# A minibinder against an ester cyclase

The target is an ester cyclase from Chloroflexota, or possibly one domain of that protein. The binding site spans a helical stretch, several neighboring loops and a little of a strand.

Target sequence: MLSEQNKIIIRKLYDNAYNHGLIGIIDEMYSPEVELHIAGIPEDPFGPLPIKQLVTMMRTAFPDCHTTIDELIDSGDKVVACVSFNGKFQGTFSGHSPGENLSWWKRIDIYRLYNGKIVEQWGDRDDYTTLQRIGVAVPKIKDERPLAREAGRL

Starting binder, a helical protein of 88 residues: SEEEEEKLSEMQAANFGLLMVMQDAKDNGTFDDPETKARLKAAKDALVELYGELFPEEKTPEELEEIFEEDPEEFYKVNWRALSKAQQ

Structure prediction before any mutation:
């Protein structure tokens, strides 16, 4: 029951914030003192503001971004989300438009929840190194790096 | 202003693009790849220009170029902090 509620919360985060840009829901879903351990957020700070900034930056770079949850696994107070992002880059790199062919990239997000709020989060690109950093033993994962490079630099 | 907001959006997109290129290069060990270098340079050039237009009294283009050459990750963080401050 509680583990199913935690998964529902995480599905709402991706659907509302990432897929529909309802950034304000982050204030409702995260503890004001959430601890963040996310590649791309430089300060390892407390609070949800860096999540809002990262989602905003991502949606600005990829306005048509669509997030798909490939796996959603709960264990006790944690939820693991394996997520695929699809979109076309809208940045202003001099004559380069790598996002037009960016068909996928993957990320693993791990959420610790308490009383229906996210209190800690880890996140990185979806690869073997990320899983090892968070203590999930997934030895001998075959990395499909040629597919990631073919998807237009990311 | 509306023009300022558009430039902030362009800077956000460029900085996220820089992050993506750096993370991909780190994961795949491709920092020496010519295409990767070209993408990093394009992102750097766009960000130096946008930073100078939006935050002219904070850092000079020469300071930003030096930061990028020494540590592209620190360059990303400098842009992140400037964008974060502007949103508040």
């Amino acid at each position: 029951m509680l583990s199913e509620q935690n998964k529902i919360i995480i599905r709402k985060l991706y659907d509302n914030a990432y897929n529909h840009g309802l950034i304000g829901i982050i204030d409702e879903m995260y503890s004001p003192e959430v601890e963040l351990h996310i590649a791309g957020i430089p300060e390892d700070p407390f609070g949800p503001l860096p999540i809002k900034q990262l989602v905003t930056m991502m949606r600005t770079a990829f306005p048509d971004c669509h997030t798909t949850i490939d796996e959603l696994i709960d264990s006790g107070d944690k939820v693991v989300a394996c997520v695929s992002f699809n979109g076309k880059f809208q940045g202003t790199f001099s004559g380069h438009s790598p996002g037009e062919n960016l068909s996928w990239w993957k990320r693993i997000d791990i959420y610790r929840l308490y009383n229906g709020k996210i209190v800690e989060q880890w996140g990185d690109r979806d690869d073997y190194t990320t899983l090892q950093r968070i203590g999930v033993a997934v030895p001998k994962i075959k990395d499909e790096r040629p597919l990631a490079r073919e998807a237009g630099r990311l | 202003s509306e023009e300022e907001e558009e430039k902030l959006s362009e800077m956000q997109a460029a900085n996220f693009g820089l992050l993506m290129v750096m993370q991909d290069a780190k994961d795949n060990g491709t920092f020496d790849d010519p295409e990767t270098k070209a993408r990093l340079k394009a992102a750097k050039d766009a960000l130096v220009e946008l930073y100078g237009e939006l935050f002219p009294e904070e850092k000079t283009p020469e300071e930003l170029e030096e930061i990028f050459e020494e540590d592209p990750e620190e360059f990303y963080k400098v842009n992140w902090r400037a964008l974060s401050k502007a949103q508040q």

All structures and binding effects described here come from computation rather than measurement. Each mutant carries one or two replacements in the binder and is compared with the current lead, initially the starting design.

## The target helix and its surroundings

The first mutant combines M20W and W80N, and predicted binding is sharply reduced. Originally, binder M20 rests against target F62 and W105, while binder W80 covers target I41, P42, P50, Q53, L54 and M57. The mutant has no reliable docked arrangement. Losing the broad indole ring could be responsible, as could crowding at position 20. Both replacements are dropped.

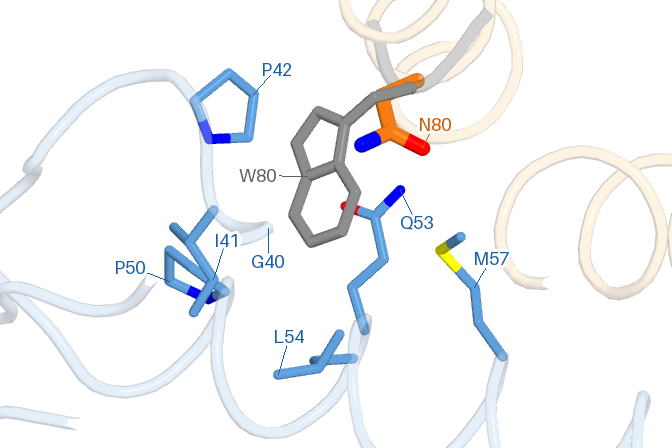
W80N, overlaid on the earlier pose near target I41, P42, Q53 and M57, with the old side chain gray, the new one orange and target residues blue. Dashes in these pictures mark polar contacts in a single prediction; the text goes by what most predictions agree on, which may be fewer bonds.

F16W is predicted to diminish binding greatly. Binder F16, on helix 1, sits among target L54, M57, M58, A61 and F62, and with tryptophan there the complex cannot be placed confidently. This hydrophobic pocket probably suits a phenyl ring better than the larger indole, so F16 stays.

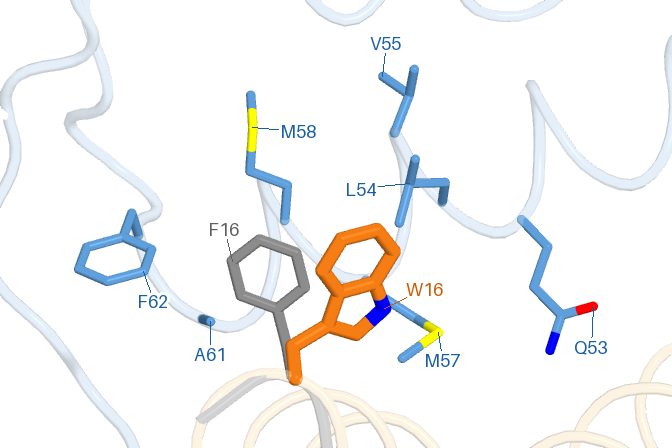
F16W, overlaid on the earlier pose among target L54, M57, M58, A61 and F62.

With K77V, predicted binding is essentially unchanged. Either side chain on helix 4 lies against target P42, suggesting that this contact needs only some hydrocarbon surface. Binder Y76 gains contact with target M57, but binder R81 loses its salt bridge to target E43. The lead keeps lysine.

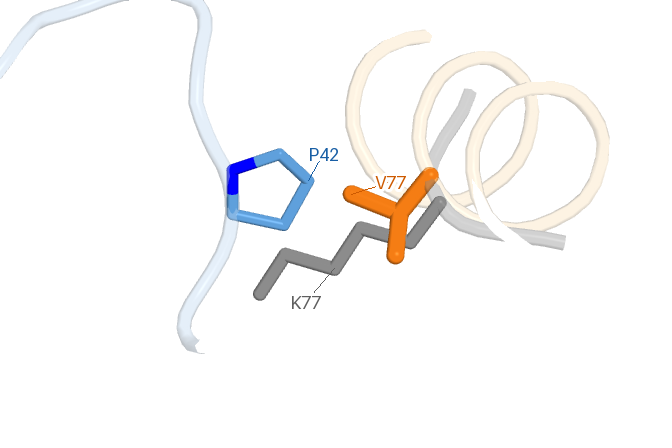
K77V beside target P42.

## The loop around target F93

R39D is computed to be favorable. The arginine on binder helix 2 has no persistent partner, whereas the aspartate hydrogen-bonds to target H96. That bond may contribute, although removing the arginine could also matter. This mutant becomes the current lead.

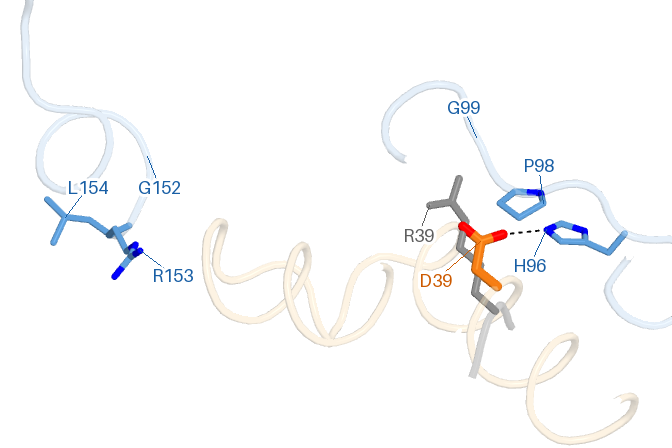
R39D near target H96, P98 and G99.

Together, A14W and A43W are predicted to diminish binding. Both binder alanines touch target F93. The tryptophans spread farther, both reaching target F89 and P98, but the binder moves, losing the bond from its D39 to target H96 and the contact of its W80 with target I41. Two large rings may be more than this region accommodates, though their separate effects are unknown. Neither is kept.

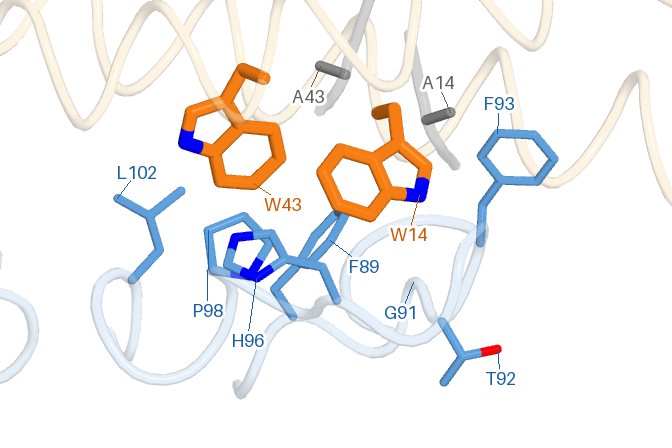
A14W and A43W beside target F89, F93, H96, P98 and L102.

## The target helix and the adjoining loop

For A13Y, predicted binding is severely reduced. Binder A13 lies against target T60 and A61, and the tyrosine mutant yields no trustworthy complex. A methyl group likely lets helix 1 approach more closely than a ring can, and alanine remains.

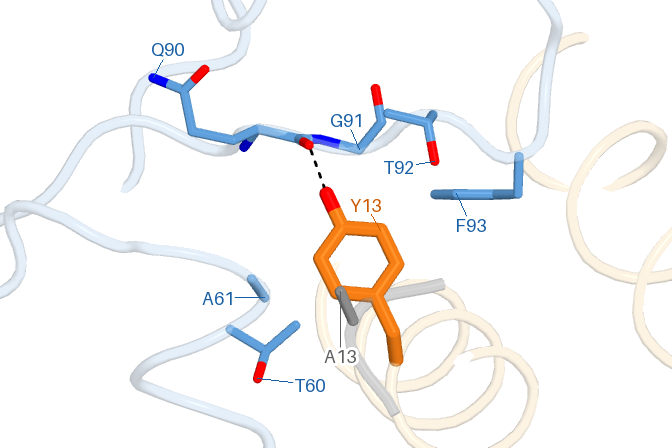
A13Y near target T60, A61 and G91.

Q87M leaves predicted binding about where it was. The glutamine at the end of binder helix 4 only grazes target Q53 and T56, while methionine settles against target K52 and Q53. Binder D24 also gains a salt bridge to target R149. These additions bring no evident benefit, and the lead is unchanged.

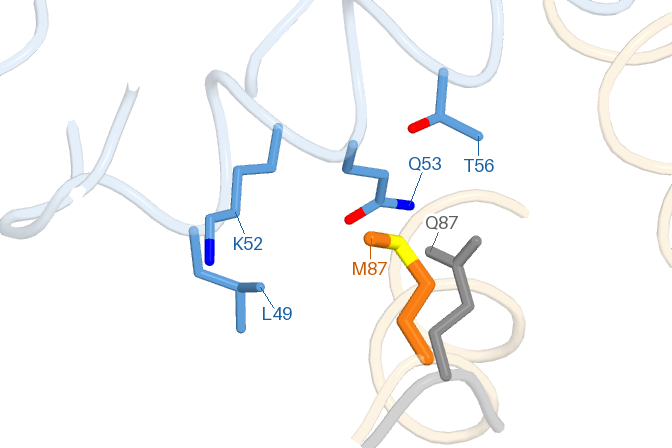
Q87M near target K52, Q53 and T56.

A46Q is computed to be unfavorable. Like the alanine, the glutamine on helix 2 touches target F93, and it adds hydrogen bonds to the backbone of target T92 and F93. The contacts do not explain the decline, though an amide must give up bonds to water to make such interactions. A46 stays.

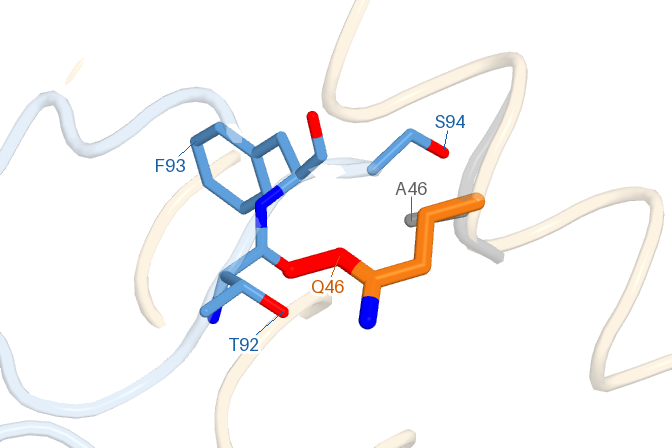
A46Q beside target T92, F93 and S94.

Predicted binding is also reduced by A13Q. Glutamine keeps the alanine's contacts, reaches target G91 and hydrogen-bonds to the target T60 backbone. However, binder F16 loses target L54, and binder D27 loses a salt bridge to target R125. As with tyrosine, extra bulk here seems to disturb the seating of helix 1, and the replacement is discarded.

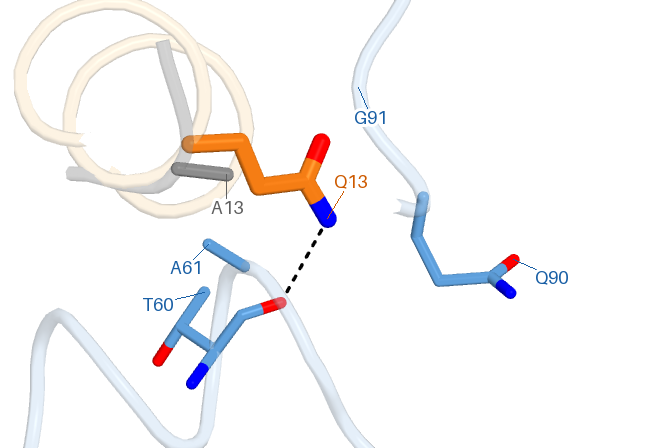
A13Q beside target T60, A61 and G91.

## Binder helix 2 against the loop

The pair A43G and A46P is computed to be strongly unfavorable. Both alanines lie against target F93, and without them no dependable binding mode emerges. Glycine makes a helix more flexible and proline interrupts its backbone hydrogen bonds, so either could unsettle helix 2. The lead retains both alanines.

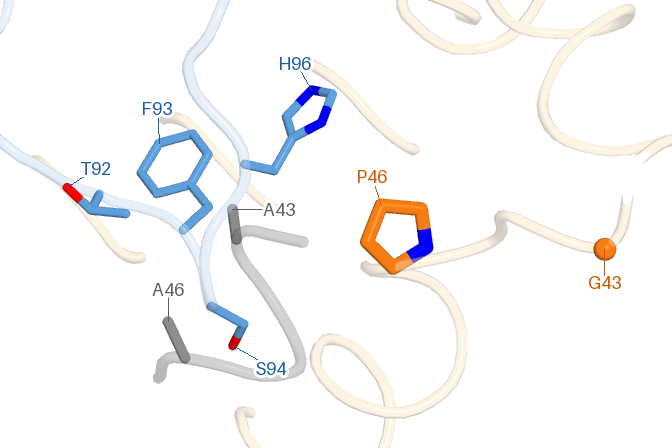
A43G and A46P, overlaid on the earlier pose near target T92, F93 and H96.

A43R is predicted to diminish binding substantially. Arginine trades the alanine's contact with target F93 for a hydrogen bond to the target Q90 backbone. The binder shifts, separating its A42 from target F93, its D39 from target H96 and its N15 from target M57. A charged group is probably a poor match for this nonpolar patch, and it is not adopted.

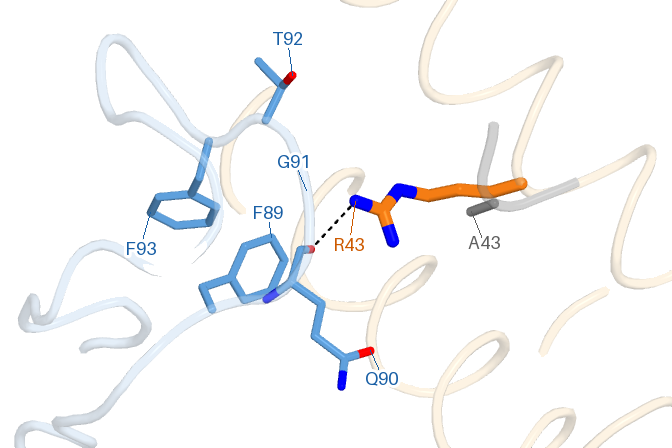
A43R near target F89, Q90 and F93.

## Around target G40

With L19T, predicted binding is reduced. Binder L19, on helix 1, lies against target G40, whereas the shorter threonine merely brushes target R125. Binder Y76 loses its hydrogen bond to the G40 backbone, and binder F16 loses target L54. Leucine is retained.

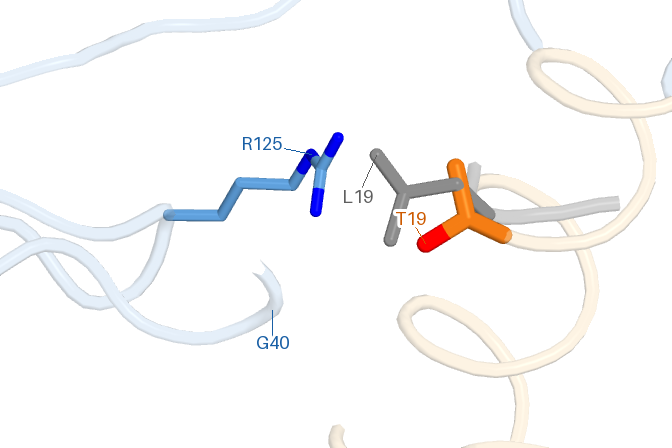
L19T near target G40 and R125.

L19M is likewise computed to be unfavorable. Methionine finds no lasting contact in place of target G40, and binder Y76 and F16 suffer the same losses as with threonine. Since methionine is also hydrophobic, leucine's particular shape appears to matter, perhaps by supporting the neighboring contacts. L19 stays.

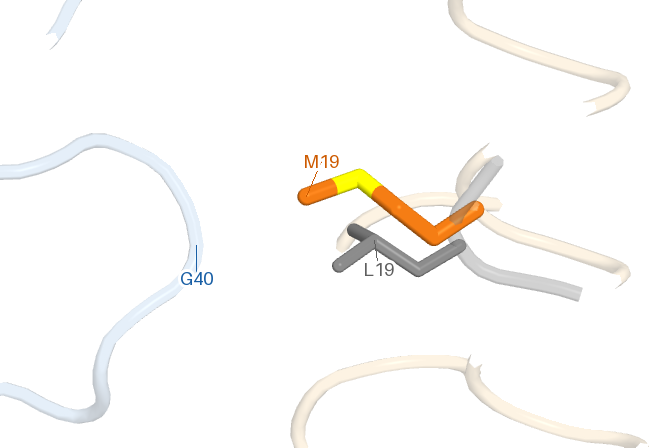
L19M near target G40.

## Across the helix and loop surfaces

N15L with D39K is predicted to boost binding. Binder position 15 still touches target M57, now with a nonpolar side chain well suited to methionine. K39 gives up the aspartate's hydrogen bond and only skims target F93, S94 and H96, while binder Q12 gains a hydrogen bond to target T60. Neither replacement can be credited alone, but the H96 bond is evidently dispensable in this combination. Both enter the current lead.

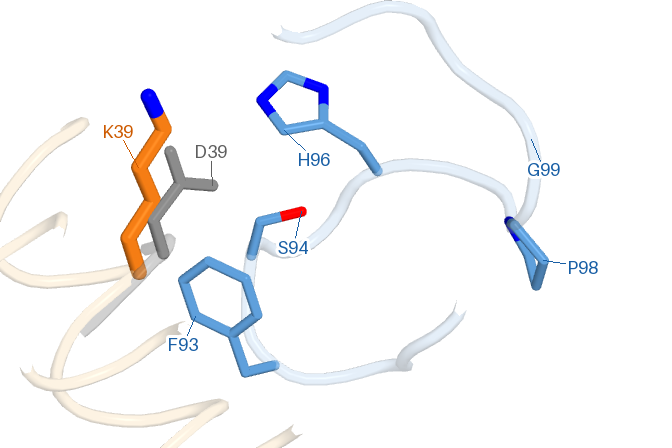
D39K near target F93, S94 and H96.

Predicted binding is much the same after Q12Y and D27Y. Binder Y12 spreads over target Q53, T56, M57 and T60 but lacks the glutamine's hydrogen bond. Binder Y27 leans on target R125 in place of the aspartate's salt bridge, and binder S84 loses its bond to target Q53. Added surface may offset the lost polar interactions. Neither tyrosine is carried forward.

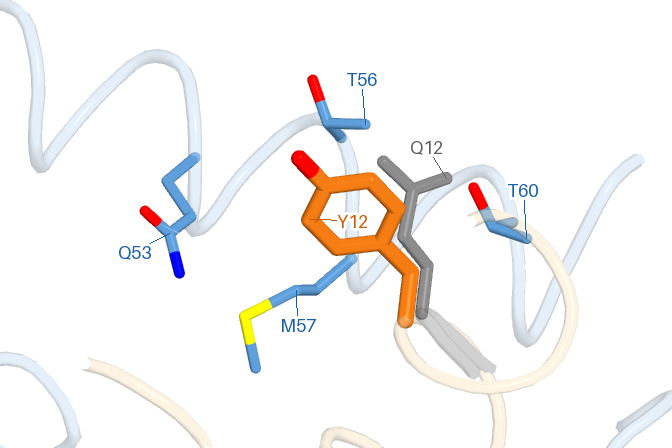
Q12Y along target Q53, T56, M57 and T60.

G17M is predicted to diminish binding. The glycine on helix 1 hardly meets target F89 and F93, while methionine contacts both, plus target F62 and P98. Yet the binder is displaced: its F16 leaves target L54, and its L19 and Y76 lose their interactions with target G40. Filling this space apparently costs the fit elsewhere, so glycine remains.

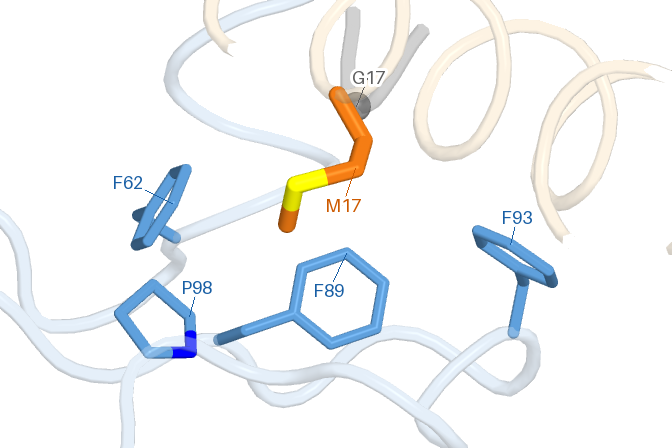
G17M among target F62, F89, F93 and P98.

With A43F, predicted binding is improved. Where alanine touches only target F93, phenylalanine also reaches target F89, P98, G99 and L102. The binder shifts, bringing its A42 against target P98, while the main contacts of its F16, L19 and W80 survive. From helix 2, a phenyl ring seems to fill this hydrophobic patch without disrupting the rest. The mutant becomes the current lead.

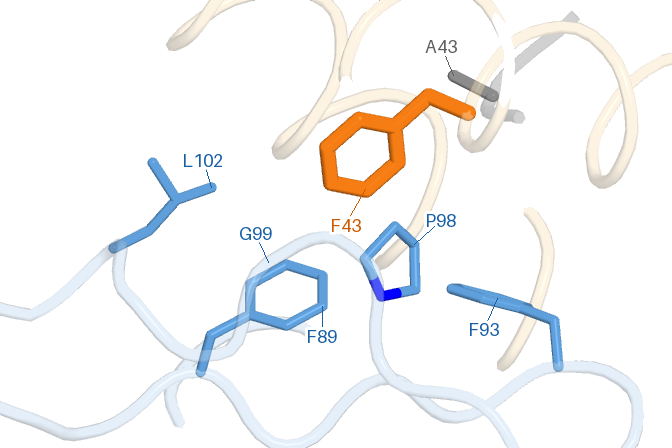
A43F among target F89, F93, P98, G99 and L102.

## The whole interface

The best design overall carries N15L, R39K (by way of aspartate) and A43F. Its interface is confidently modelled, and its predicted binding is greatly improved over the start.

Final sequence: SEEEEEKLSEMQAALFGLLMVMQDAKDNGTFDDPETKAKLKAFKDALVELYGELFPEEKTPEELEEIFEEDPEEFYKVNWRALSKAQQ

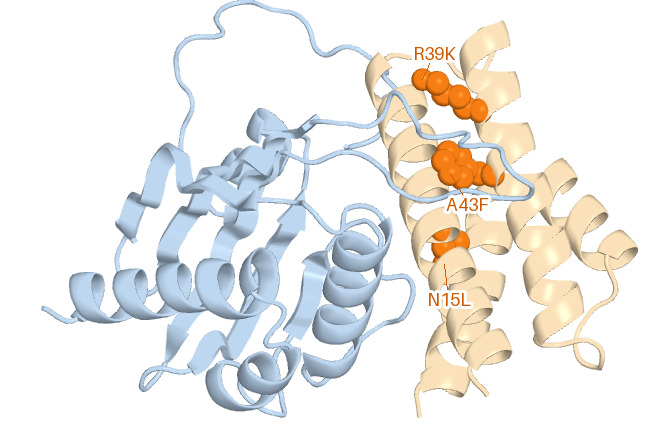
The final complex, with the target pale blue, the binder pale orange and side chains that differ from the start as orange spheres.

The predictions favor nonpolar side chains fitted to each part of this target. Binder F16 occupies the pocket around target M57 and F62, and binder F43 covers the patch formed by target F89, F93, P98 and L102. Binder L19 and Y76 hold the target G40 loop. Binder W80, M20 and L15 add hydrophobic contact, though each is tested only in a pair. Binder Q12, Q23, R81 and S84 supply polar links to target T60, R125, E43 and Q53, respectively.

Small residues are favored at binder positions 13, 17 and 46, while positions 77 and 87 tolerate the nonpolar alternatives tried. The computed results argue against enlarging F16, exchanging L19 for threonine or methionine, placing arginine at 43, and putting glycine and proline together in helix 2. Above all, they disfavor new contacts that pull the binder away from those it already makes around target L54 and G40.